This is a NUDIX hydrolase from Noviherbaspirillum sp., though the sequence shown may be only one domain of it.

Target sequence: MFKKPAPVSVGIIPSSTPGHIILVERSDGGIALPGGNVDEMEDASAALNREVFEETGLELDVSQWRLFYSAITPHNKLLLFSYYPQPVALPLAFTPNDEVLRVFSAAWNTPLKFPLHETAVQKWSMGAALVPAQPACTETWLQIGEGNADGFRSDDTRHPVRDAA

Starting binder, 64 residues: EEYYVLDKEDMDYFFNKYGIKSEEDFEKYAKEILKKYPDEKFKKILLLMYYFFKYYLEERRRRR

This is the structural model for those sequences.
């Protein structure tokens, strides 16, 4: 019997500085992509746009988000990663809040608190505007479709995306 | 702890290959997979596929 996963929506926003993305410094420590829980009855892009506004003050066009990557954790969380297709300028002023200390632009490969956020950024950097994704995930899907019992890539300490640079 | 991941390109390739165009198509496919591979690993993988597909379809339908 399947338990419904708890969805979390996370966004990659290119900044107006080439090669940079918009990141947040969390009040509980660490640097991360903006995002948050998808409420009941809420679309993933709507939740993401709401959370981005709450955390960064950015008012983006909800229709522009492009879902491209996802993960499910052992604790039944579903992370939904979307990218914004156009560069966004940071607001001139930001007021810290309970969840976010600051909003800033940094290189896309800036170390992040969450390994899955780093993986999603790497995937975005390789596939969205440049080179198609590595075939490892495709191989996994083919193996499942062909009746193979093993195939899904583990996103543990040995995740190949970080090593394949 | 292991994570299972899916990108859009893999989803598109797989669903096109197996003719999965709707939630109903996916449910038929998932039932067949679970008969063959009933363990929790494959249930998690199918949940990932199902919900990514569902949210992707919502995104495309809205077109905003």
């Amino acid at each position: 019997m399947f338990k419904k996963p708890a969805p979390v929506s996370v966004g990659i926003i290119p900044s107006s500085t080439p090669g940079h993305i918009i990141l947040v410094e969390r009040s509980d420590g660490g640097i991360a992509l903006p995002g948050g829980n998808v409420d009941e009855m809420e679309d993933a892009s709507a939740a993401l746009n709401r959370e981005v506004f709450e955390e960064t003050g950015l008012e983006l066009d909800v229709s522009q988000w492009r879902l491209f990557y996802s993960a499910i954790t052992p604790h039944n969380k579903l992370l939904l990663f979307s990218y914004y297709p156009q560069p966004v300028a940071l607001p001139l002023a930001f007021t810290p809040n309970d969840e976010v200390l600051r909003v800033f632009s940094a290189a896309w490969n800036t170390p992040l608190k969450f390994p899955l956020h780093e993986t999603a950024v790497q995937k975005w950097s390789m596939g969205a505007a440049l080179v198609p994704a590595q075939p490892a995930c495709t191989e996994t899907w083919l193996q499942i479709g062909e009746g193979n019992a093993d195939g899904f890539r583990s996103d543990d300490t040995r995740h190949p995306v970080r090593d394949a640079a | 702890e292991e994570y299972y991941v899916l990108d859009k390109e893999d989803m598109d390739y797989f669903f096109n290959k197996y003719g999965i165009k709707s939630e109903e198509d996916f449910e038929k496919y998932a039932k067949e997979i679970l008969k063959k591979y009933p363990d929790e690993k494959f249930k998690k993988i199918l949940l990932l596929m199902y919900y990514f597909f569902k949210y992707y379809l919502e995104e495309r339908r809205r077109r905003r």

The structures and binding outcomes here all come from computer models, not from experiments, so read each one as a prediction.

Q: Suppose R62K were introduced into the binder. What would happen to its predicted binding?

A: It would probably weaken, so the starting design remains the incumbent. R62 sits near the end of the binder's third helix, where it forms a salt bridge with the target's D43. Lysine keeps the positive charge, but the model settles on no reliable placement for this mutant, so its new contacts can't be read. One inference is that the charge alone isn't enough here, and that arginine's larger, flatter head group matters too.

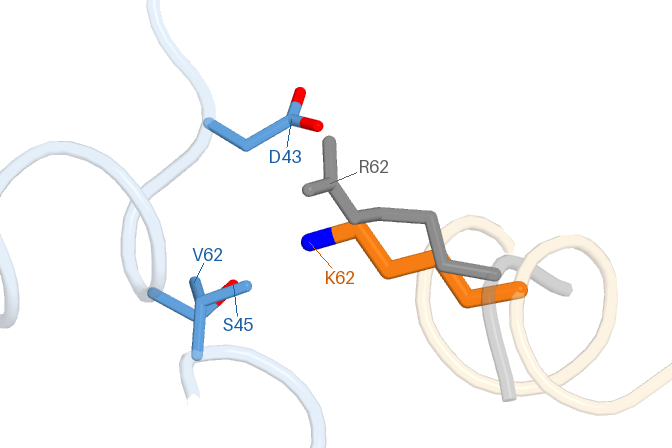
R62K, with the old side chain in gray, the new one in orange and target residues D43, S45 and V62 in blue, the mutant being laid onto the earlier design's pose. In every panel, a dashed line is a polar contact in that particular model; the discussion ignores those that don't recur across predictions.

Q: Is complex formation with the target predicted to be favoured or disfavoured by Y51W?

A: Favoured, according to the model, and this mutant becomes the new incumbent. Position 51 is on the third helix, facing the start of the target chain. Y51 packs against K4, P5 and L78. W51 gives up L78 but covers K3, K4 and P5, and its side chain hydrogen-bonds to the backbone of F2. Nearby, the binder's Y50 also picks up contact with F2. The likely reason is that tryptophan offers a larger aromatic surface while still being able to hydrogen-bond.

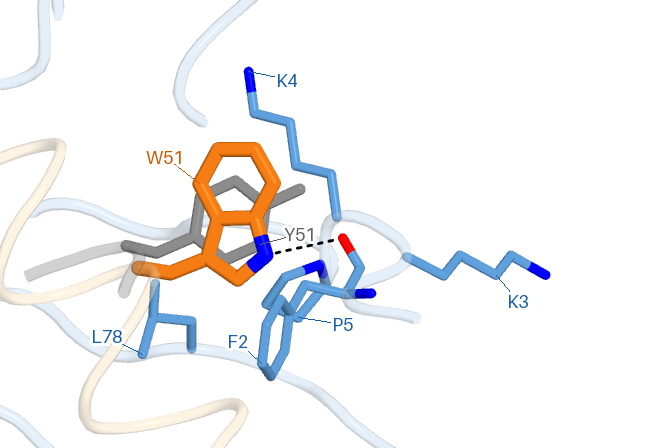
Y51W, shown with target residues F2, K3, K4, P5 and L78.

Q: Is the F14V + L48E + Y50F variant worth synthesizing if my goal is tighter predicted binding?

A: No, it probably binds far worse, and the incumbent stays. In the incumbent, F14 on the first helix packs against W141, while L48 and Y50 on the third helix pack against S70, A71 and I72, and against F2, respectively. The mutant has no dependable modelled pose, so none of the replacements can be followed. L48E is the most drastic change on paper, since it puts a negative charge where a greasy side chain had been, but with three substitutions made together the blame can't be assigned.

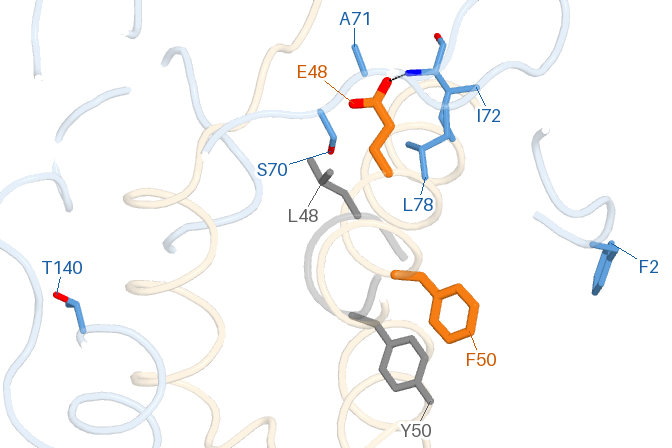
L48E and Y50F, shown with target residues F2, S70, A71, I72, L78 and T140.

Q: Give a verdict on K8E + F15L + L47Q: tighter, looser, or same predicted binding?

A: Same, as far as the model can tell, so the incumbent stays. At the start of the first helix, E8 keeps what K8 had: a backbone-to-backbone hydrogen bond with F68 and packing against that residue. Position 15 has no steady target contact either way. On the third helix, L47 rests on F2 and I72. Q47 still touches both, adds P5, and hydrogen-bonds to N76 and to the backbone of K3. Elsewhere, the binder's K44 loses its hydrogen bond to the backbone of P74. Gains and losses may roughly cancel, though the three substitutions can't be separated.

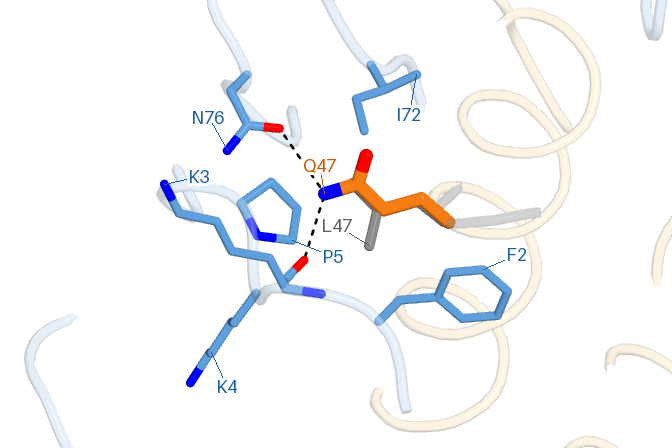
L47Q, shown with target residues F2, K3, K4, P5, I72 and N76.

Q: Would Y13Q + L47K + W51A leave the binder binding the target any differently from the running best, by prediction?

A: Yes, far more weakly, by the model's estimate, and the incumbent stays. Y13, on the first helix, has no steady contact to lose. L47 packs against F2 and I72, and W51 covers K3, K4 and P5 while hydrogen-bonding to the backbone of F2. No trustworthy pose emerges for the mutant. Alanine is far too small to replace what W51 does, which is a plausible part of the loss, but L47K also puts a charge in a greasy spot, and the two changes are not tested apart.

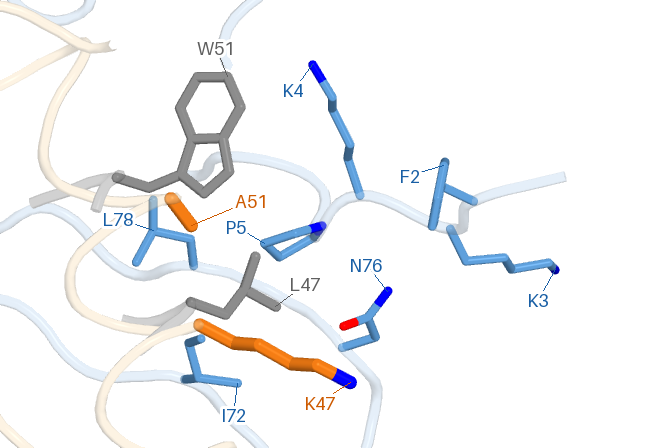
W51A and L47K, shown with target residues F2, K3, K4, P5, I72, N76 and L78.

Q: Does K8H make the predicted binder–target association less stable?

A: Yes, the association is predicted to become much less stable, and the incumbent stays. K8 sits at the start of the first helix, packing against F68 and pairing with it backbone to backbone. The model finds no convincing pose with H8, so the fate of those contacts is unknown. Loss of lysine's charge is a poor explanation, because glutamate at this position, in a mutant with two other substitutions, came out about level. The contacts leave this result unexplained.

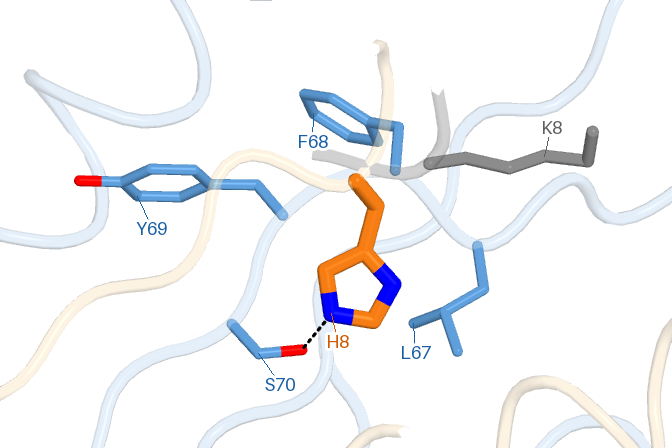
K8H, shown with target residues L67, F68, Y69 and S70.

Q: Suppose Y13T + M49Y + Y55L were introduced into the binder. What would happen to its predicted binding?

A: It would likely weaken a great deal, so the incumbent stays. Y13 again has no steady contact at stake. M49, on the third helix, packs against W141. Y55, further along the same helix, nestles against P7, A44, L78 and L80 and hydrogen-bonds to K4. The mutant gives no reliable pose. Leucine could still offer a greasy surface at position 55 but cannot make tyrosine's side-chain hydrogen bond, which may contribute, although M49Y and Y13T came along with it.

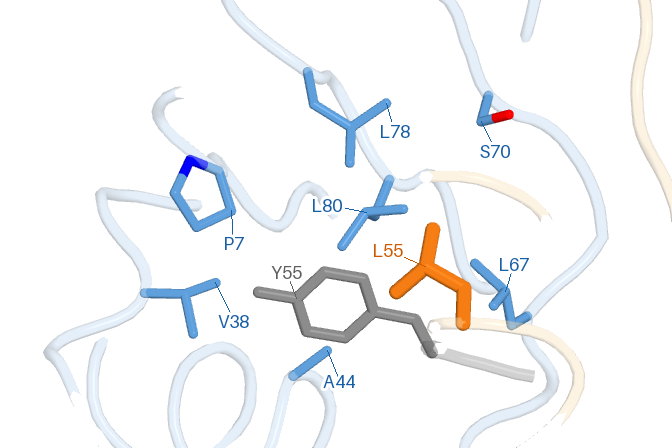
Y55L, laid onto the earlier design's pose, with target residues P7, V38, A44, L67, S70, L78 and L80.

Q: Is complex formation with the target predicted to be favoured or disfavoured by L48I?

A: Disfavoured, in the model's view, and the incumbent stays. L48 lies in the middle of the third helix and packs against S70, A71 and I72. I48 holds on to I72 only, and the whole pose shifts: the binder's Y4 lets go of I72 and D7 of Y69, while Y3 gains T73 and P74. Leucine and isoleucine are equally greasy and equal in size, so the difference presumably lies in side-chain shape.

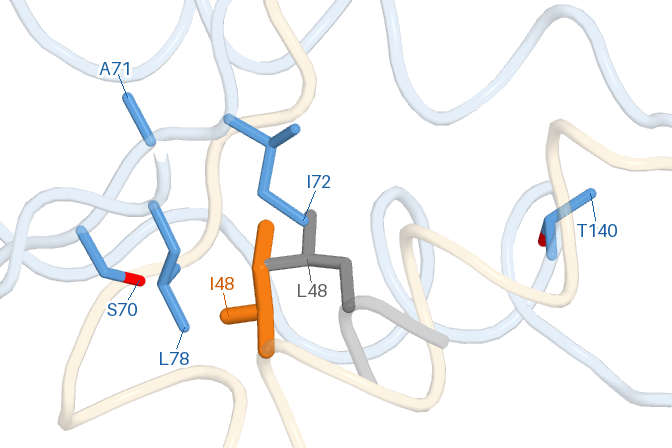
L48I, shown with target residues S70, A71, I72, L78 and T140.

Q: Is the E9M variant worth synthesizing if my goal is tighter predicted binding?

A: No, it probably binds far worse, and the incumbent stays. E9 is on the first helix, packed against A133. M9 makes only slight contact with A133 and P135. Other parts of the binder change too: D7 no longer packs against Y69, and K44 loses its hydrogen bond to N76, while Y37 gains contact with G147. The substitution swaps a negative charge for a neutral, greasy side chain, but the contacts at position 9 are too modest to account for so large a drop.

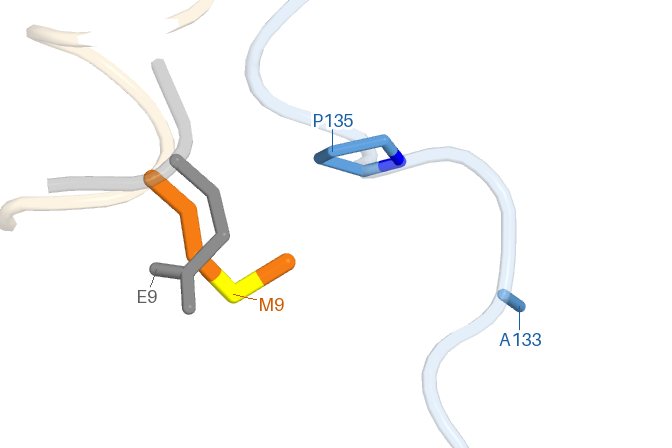
E9M, shown with target residues A133 and P135.

Q: Give a verdict on F42T: tighter, looser, or same predicted binding?

A: Tighter, the model predicts, and this mutant becomes the incumbent, now carrying both Y51W and F42T. F42 sits near the start of the third helix and packs against I144. T42 is smaller and more polar, and it only grazes A149. On contacts alone this looks like a loss, so they do not explain the predicted gain.

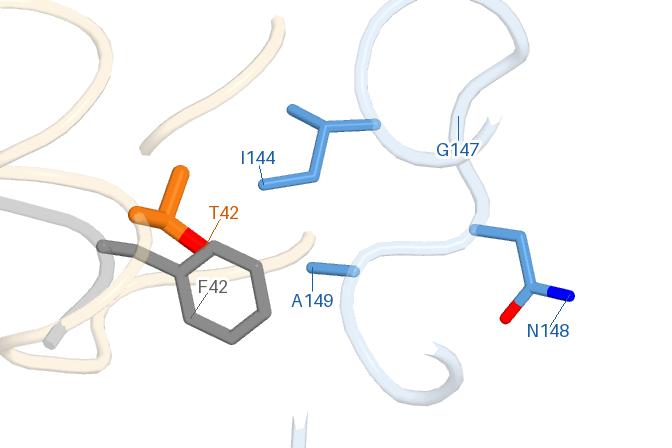
F42T, shown with target residues I144, G147, N148 and A149.

Q: Would L6D + T42V + E59D leave the binder binding the target any differently from the running best, by prediction?

A: Yes, it is expected to bind far more weakly, and the incumbent stays. L6, on the binder's first strand, hydrogen-bonds through its backbone to S70 and packs against W141. T42 hardly meets the target. E59, late in the third helix, packs against R66 and L67 and hydrogen-bonds to the backbone of L67. No reliable pose is available for the mutant. A charged aspartate is a poor match for L6's greasy contact with W141, which may be part of the trouble, but the three substitutions are not separated.

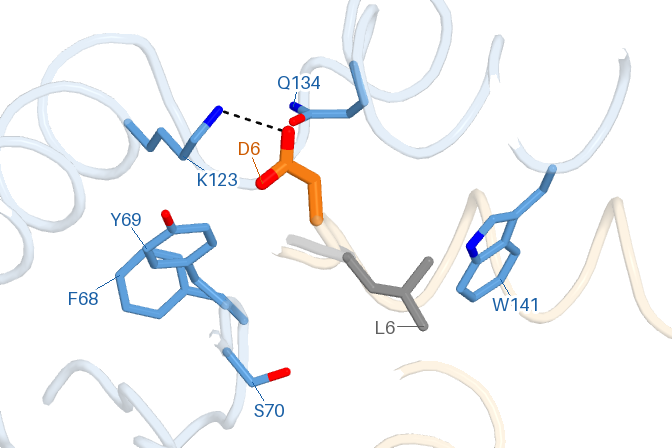
L6D, shown with target residues F68, Y69, S70, K123, Q134 and W141.

Q: Does K44A + F52I + R63E make the predicted binder–target association less stable?

A: Yes, the association is predicted to become less stable, and the incumbent stays. All three positions are on the third helix. K44 packs against I72 and hydrogen-bonds to N76 and to the backbone of P74, whereas A44 just brushes F2. F52 covers L67, F68, Y69 and S70, while I52 touches I72, L78 and F152 instead. R63 packs against R66 despite their like charges, and E63 makes no steady contact. The pose shifts as well. Alanine cannot replace lysine's side-chain hydrogen bonds, a likely but unisolated part of the loss.

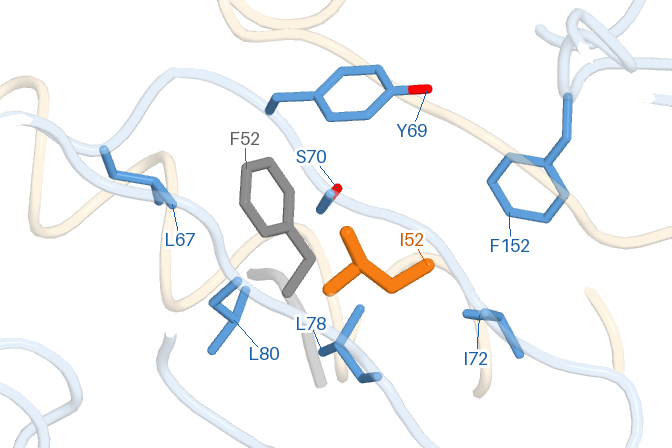
F52I, shown with target residues L67, Y69, S70, I72, L78, L80 and F152.

Q: Suppose Y3Q + D7N + E27G were introduced into the binder. What would happen to its predicted binding?

A: It would probably weaken severely, so the incumbent stays. Y3, near the front of the binder, packs against P74, L116 and V161. D7, at the end of the first strand, packs against Y69 and forms a salt bridge with K123. E27, on the second helix, rests on M1. The mutant's pose is not dependable. Asparagine is close to aspartate in size but has no charge, so it cannot keep the salt bridge. That probably hurts, though how much is unclear with two other substitutions present.

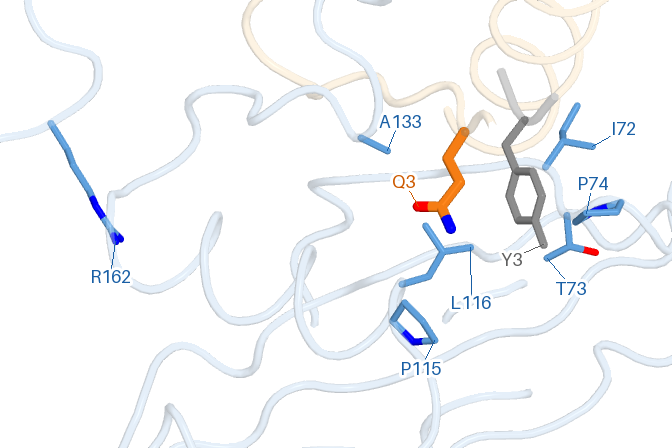
Y3Q, shown with target residues I72, T73, P74, P115, L116, A133 and R162.

Q: Is complex formation with the target predicted to be favoured or disfavoured by R63L?

A: Neither; the model sees formation as essentially unaffected, and the incumbent stays. R63, at the tail of the third helix, packs against R66, a residue of the same charge. L63 keeps that contact and adds S63 of the target, with some shift in the pose. Relief from the like charges may be offset by the loss of arginine's polar reach.

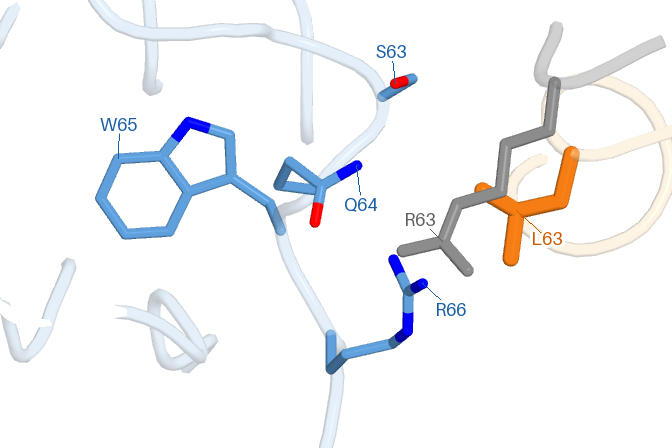
R63L, shown with target residues S63, Q64, W65 and R66.

Q: Is the W51Y variant worth synthesizing if my goal is tighter predicted binding?

A: No, it probably binds far worse, and the incumbent stays. This substitution restores the starting residue at position 51. Y51 packs against K4, P5 and L78, but the hydrogen bond to the backbone of F2 and the contact with K3 are gone. The binder's F26 and A30 also lose F2, and K44 loses its hydrogen bond to N76. The smaller aromatic side chain probably holds the start of the target chain less well.

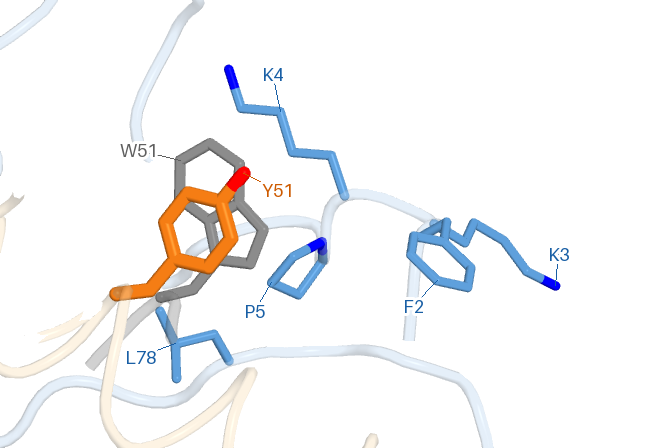
W51Y, shown with target residues F2, K3, K4, P5 and L78.

Q: Give a verdict on E2K + Y56M + E58A: tighter, looser, or same predicted binding?

A: Much tighter, by prediction, and this mutant becomes the incumbent. E2, in the loop at the front of the binder, scarcely meets P74, whereas K2 packs against E146 and forms a salt bridge with it. On the third helix, Y56 has only a faint contact with L67, which M56 firms up. E58 sits near D43, a like charge, and A58 removes that clash while making no steady contact itself. The pose shifts, and Y3 gains a backbone-to-backbone hydrogen bond with G147. Better-matched charges are a reasonable explanation, but the three substitutions arrive together and none can claim the credit.

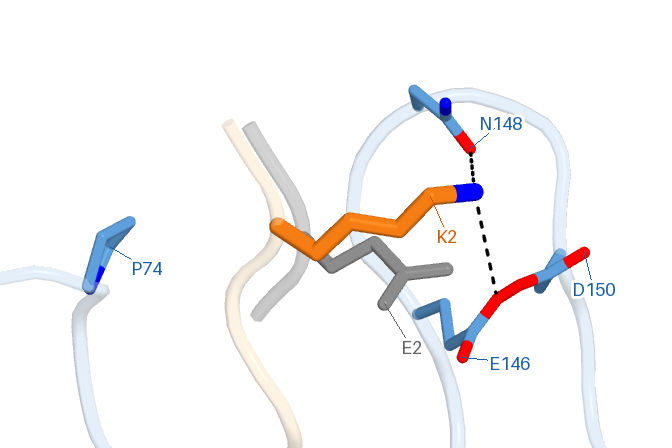
E2K, with the old binder laid onto the new pose, and target residues P74, E146, N148 and D150.

That last mutant is the best design overall, as the model ranks them. It carries Y51W, F42T, E2K, Y56M and E58A, and is predicted to bind far better than the starting binder.

Final binder sequence: EKYYVLDKEDMDYFFNKYGIKSEEDFEKYAKEILKKYPDEKTKKILLLMYWFFKYMLAERRRRR

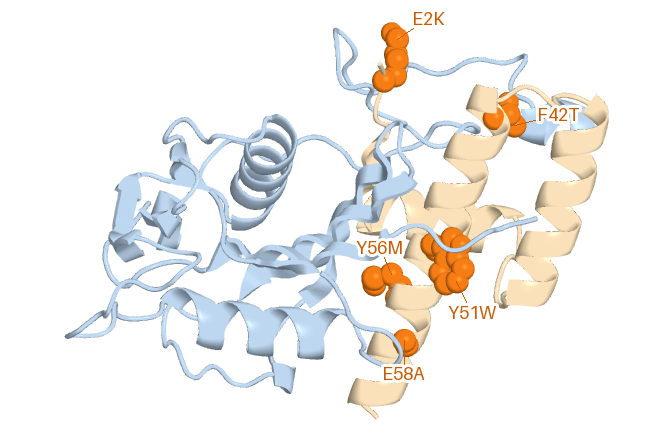
The whole final complex, with the target in pale blue, the binder in pale orange and the side chains that differ from the start as orange spheres.

What does this target want from a binder? The predictions favor a large aromatic at position 51, and tryptophan in particular, to cover K3, K4 and P5 and hydrogen-bond to the backbone of F2. Tyrosine is predicted to be weaker there in both direct comparisons. Position 48 favors leucine against S70, A71 and I72: isoleucine alone is predicted to be worse, and glutamate appears in a mutant that scores far below its incumbent. Around them, F52 and Y55 supply further aromatic packing, though their replacements were tested only in combination.

Charge should match its surroundings. Arginine at 62 is preferred to lysine opposite D43, and D7 is best kept facing K123, with the caution that D7N was never tried alone. K2 opposite E146 and an uncharged residue at 58, away from D43, look promising as part of a successful group. Position 63 is forgiving, since leucine is predicted to do about as well as arginine.

Some predicted preferences are clear without being explained: threonine over phenylalanine at 42, lysine over histidine at 8, and glutamate over methionine at 9. Position 47 is less settled, with glutamine tolerated in one group and lysine present in a much weaker one.

What the predictions advise against is shrinking the aromatic at 51, reshaping the leucine at 48, or placing charges on the greasy stretches of the interface, with the last point resting on combined substitutions only.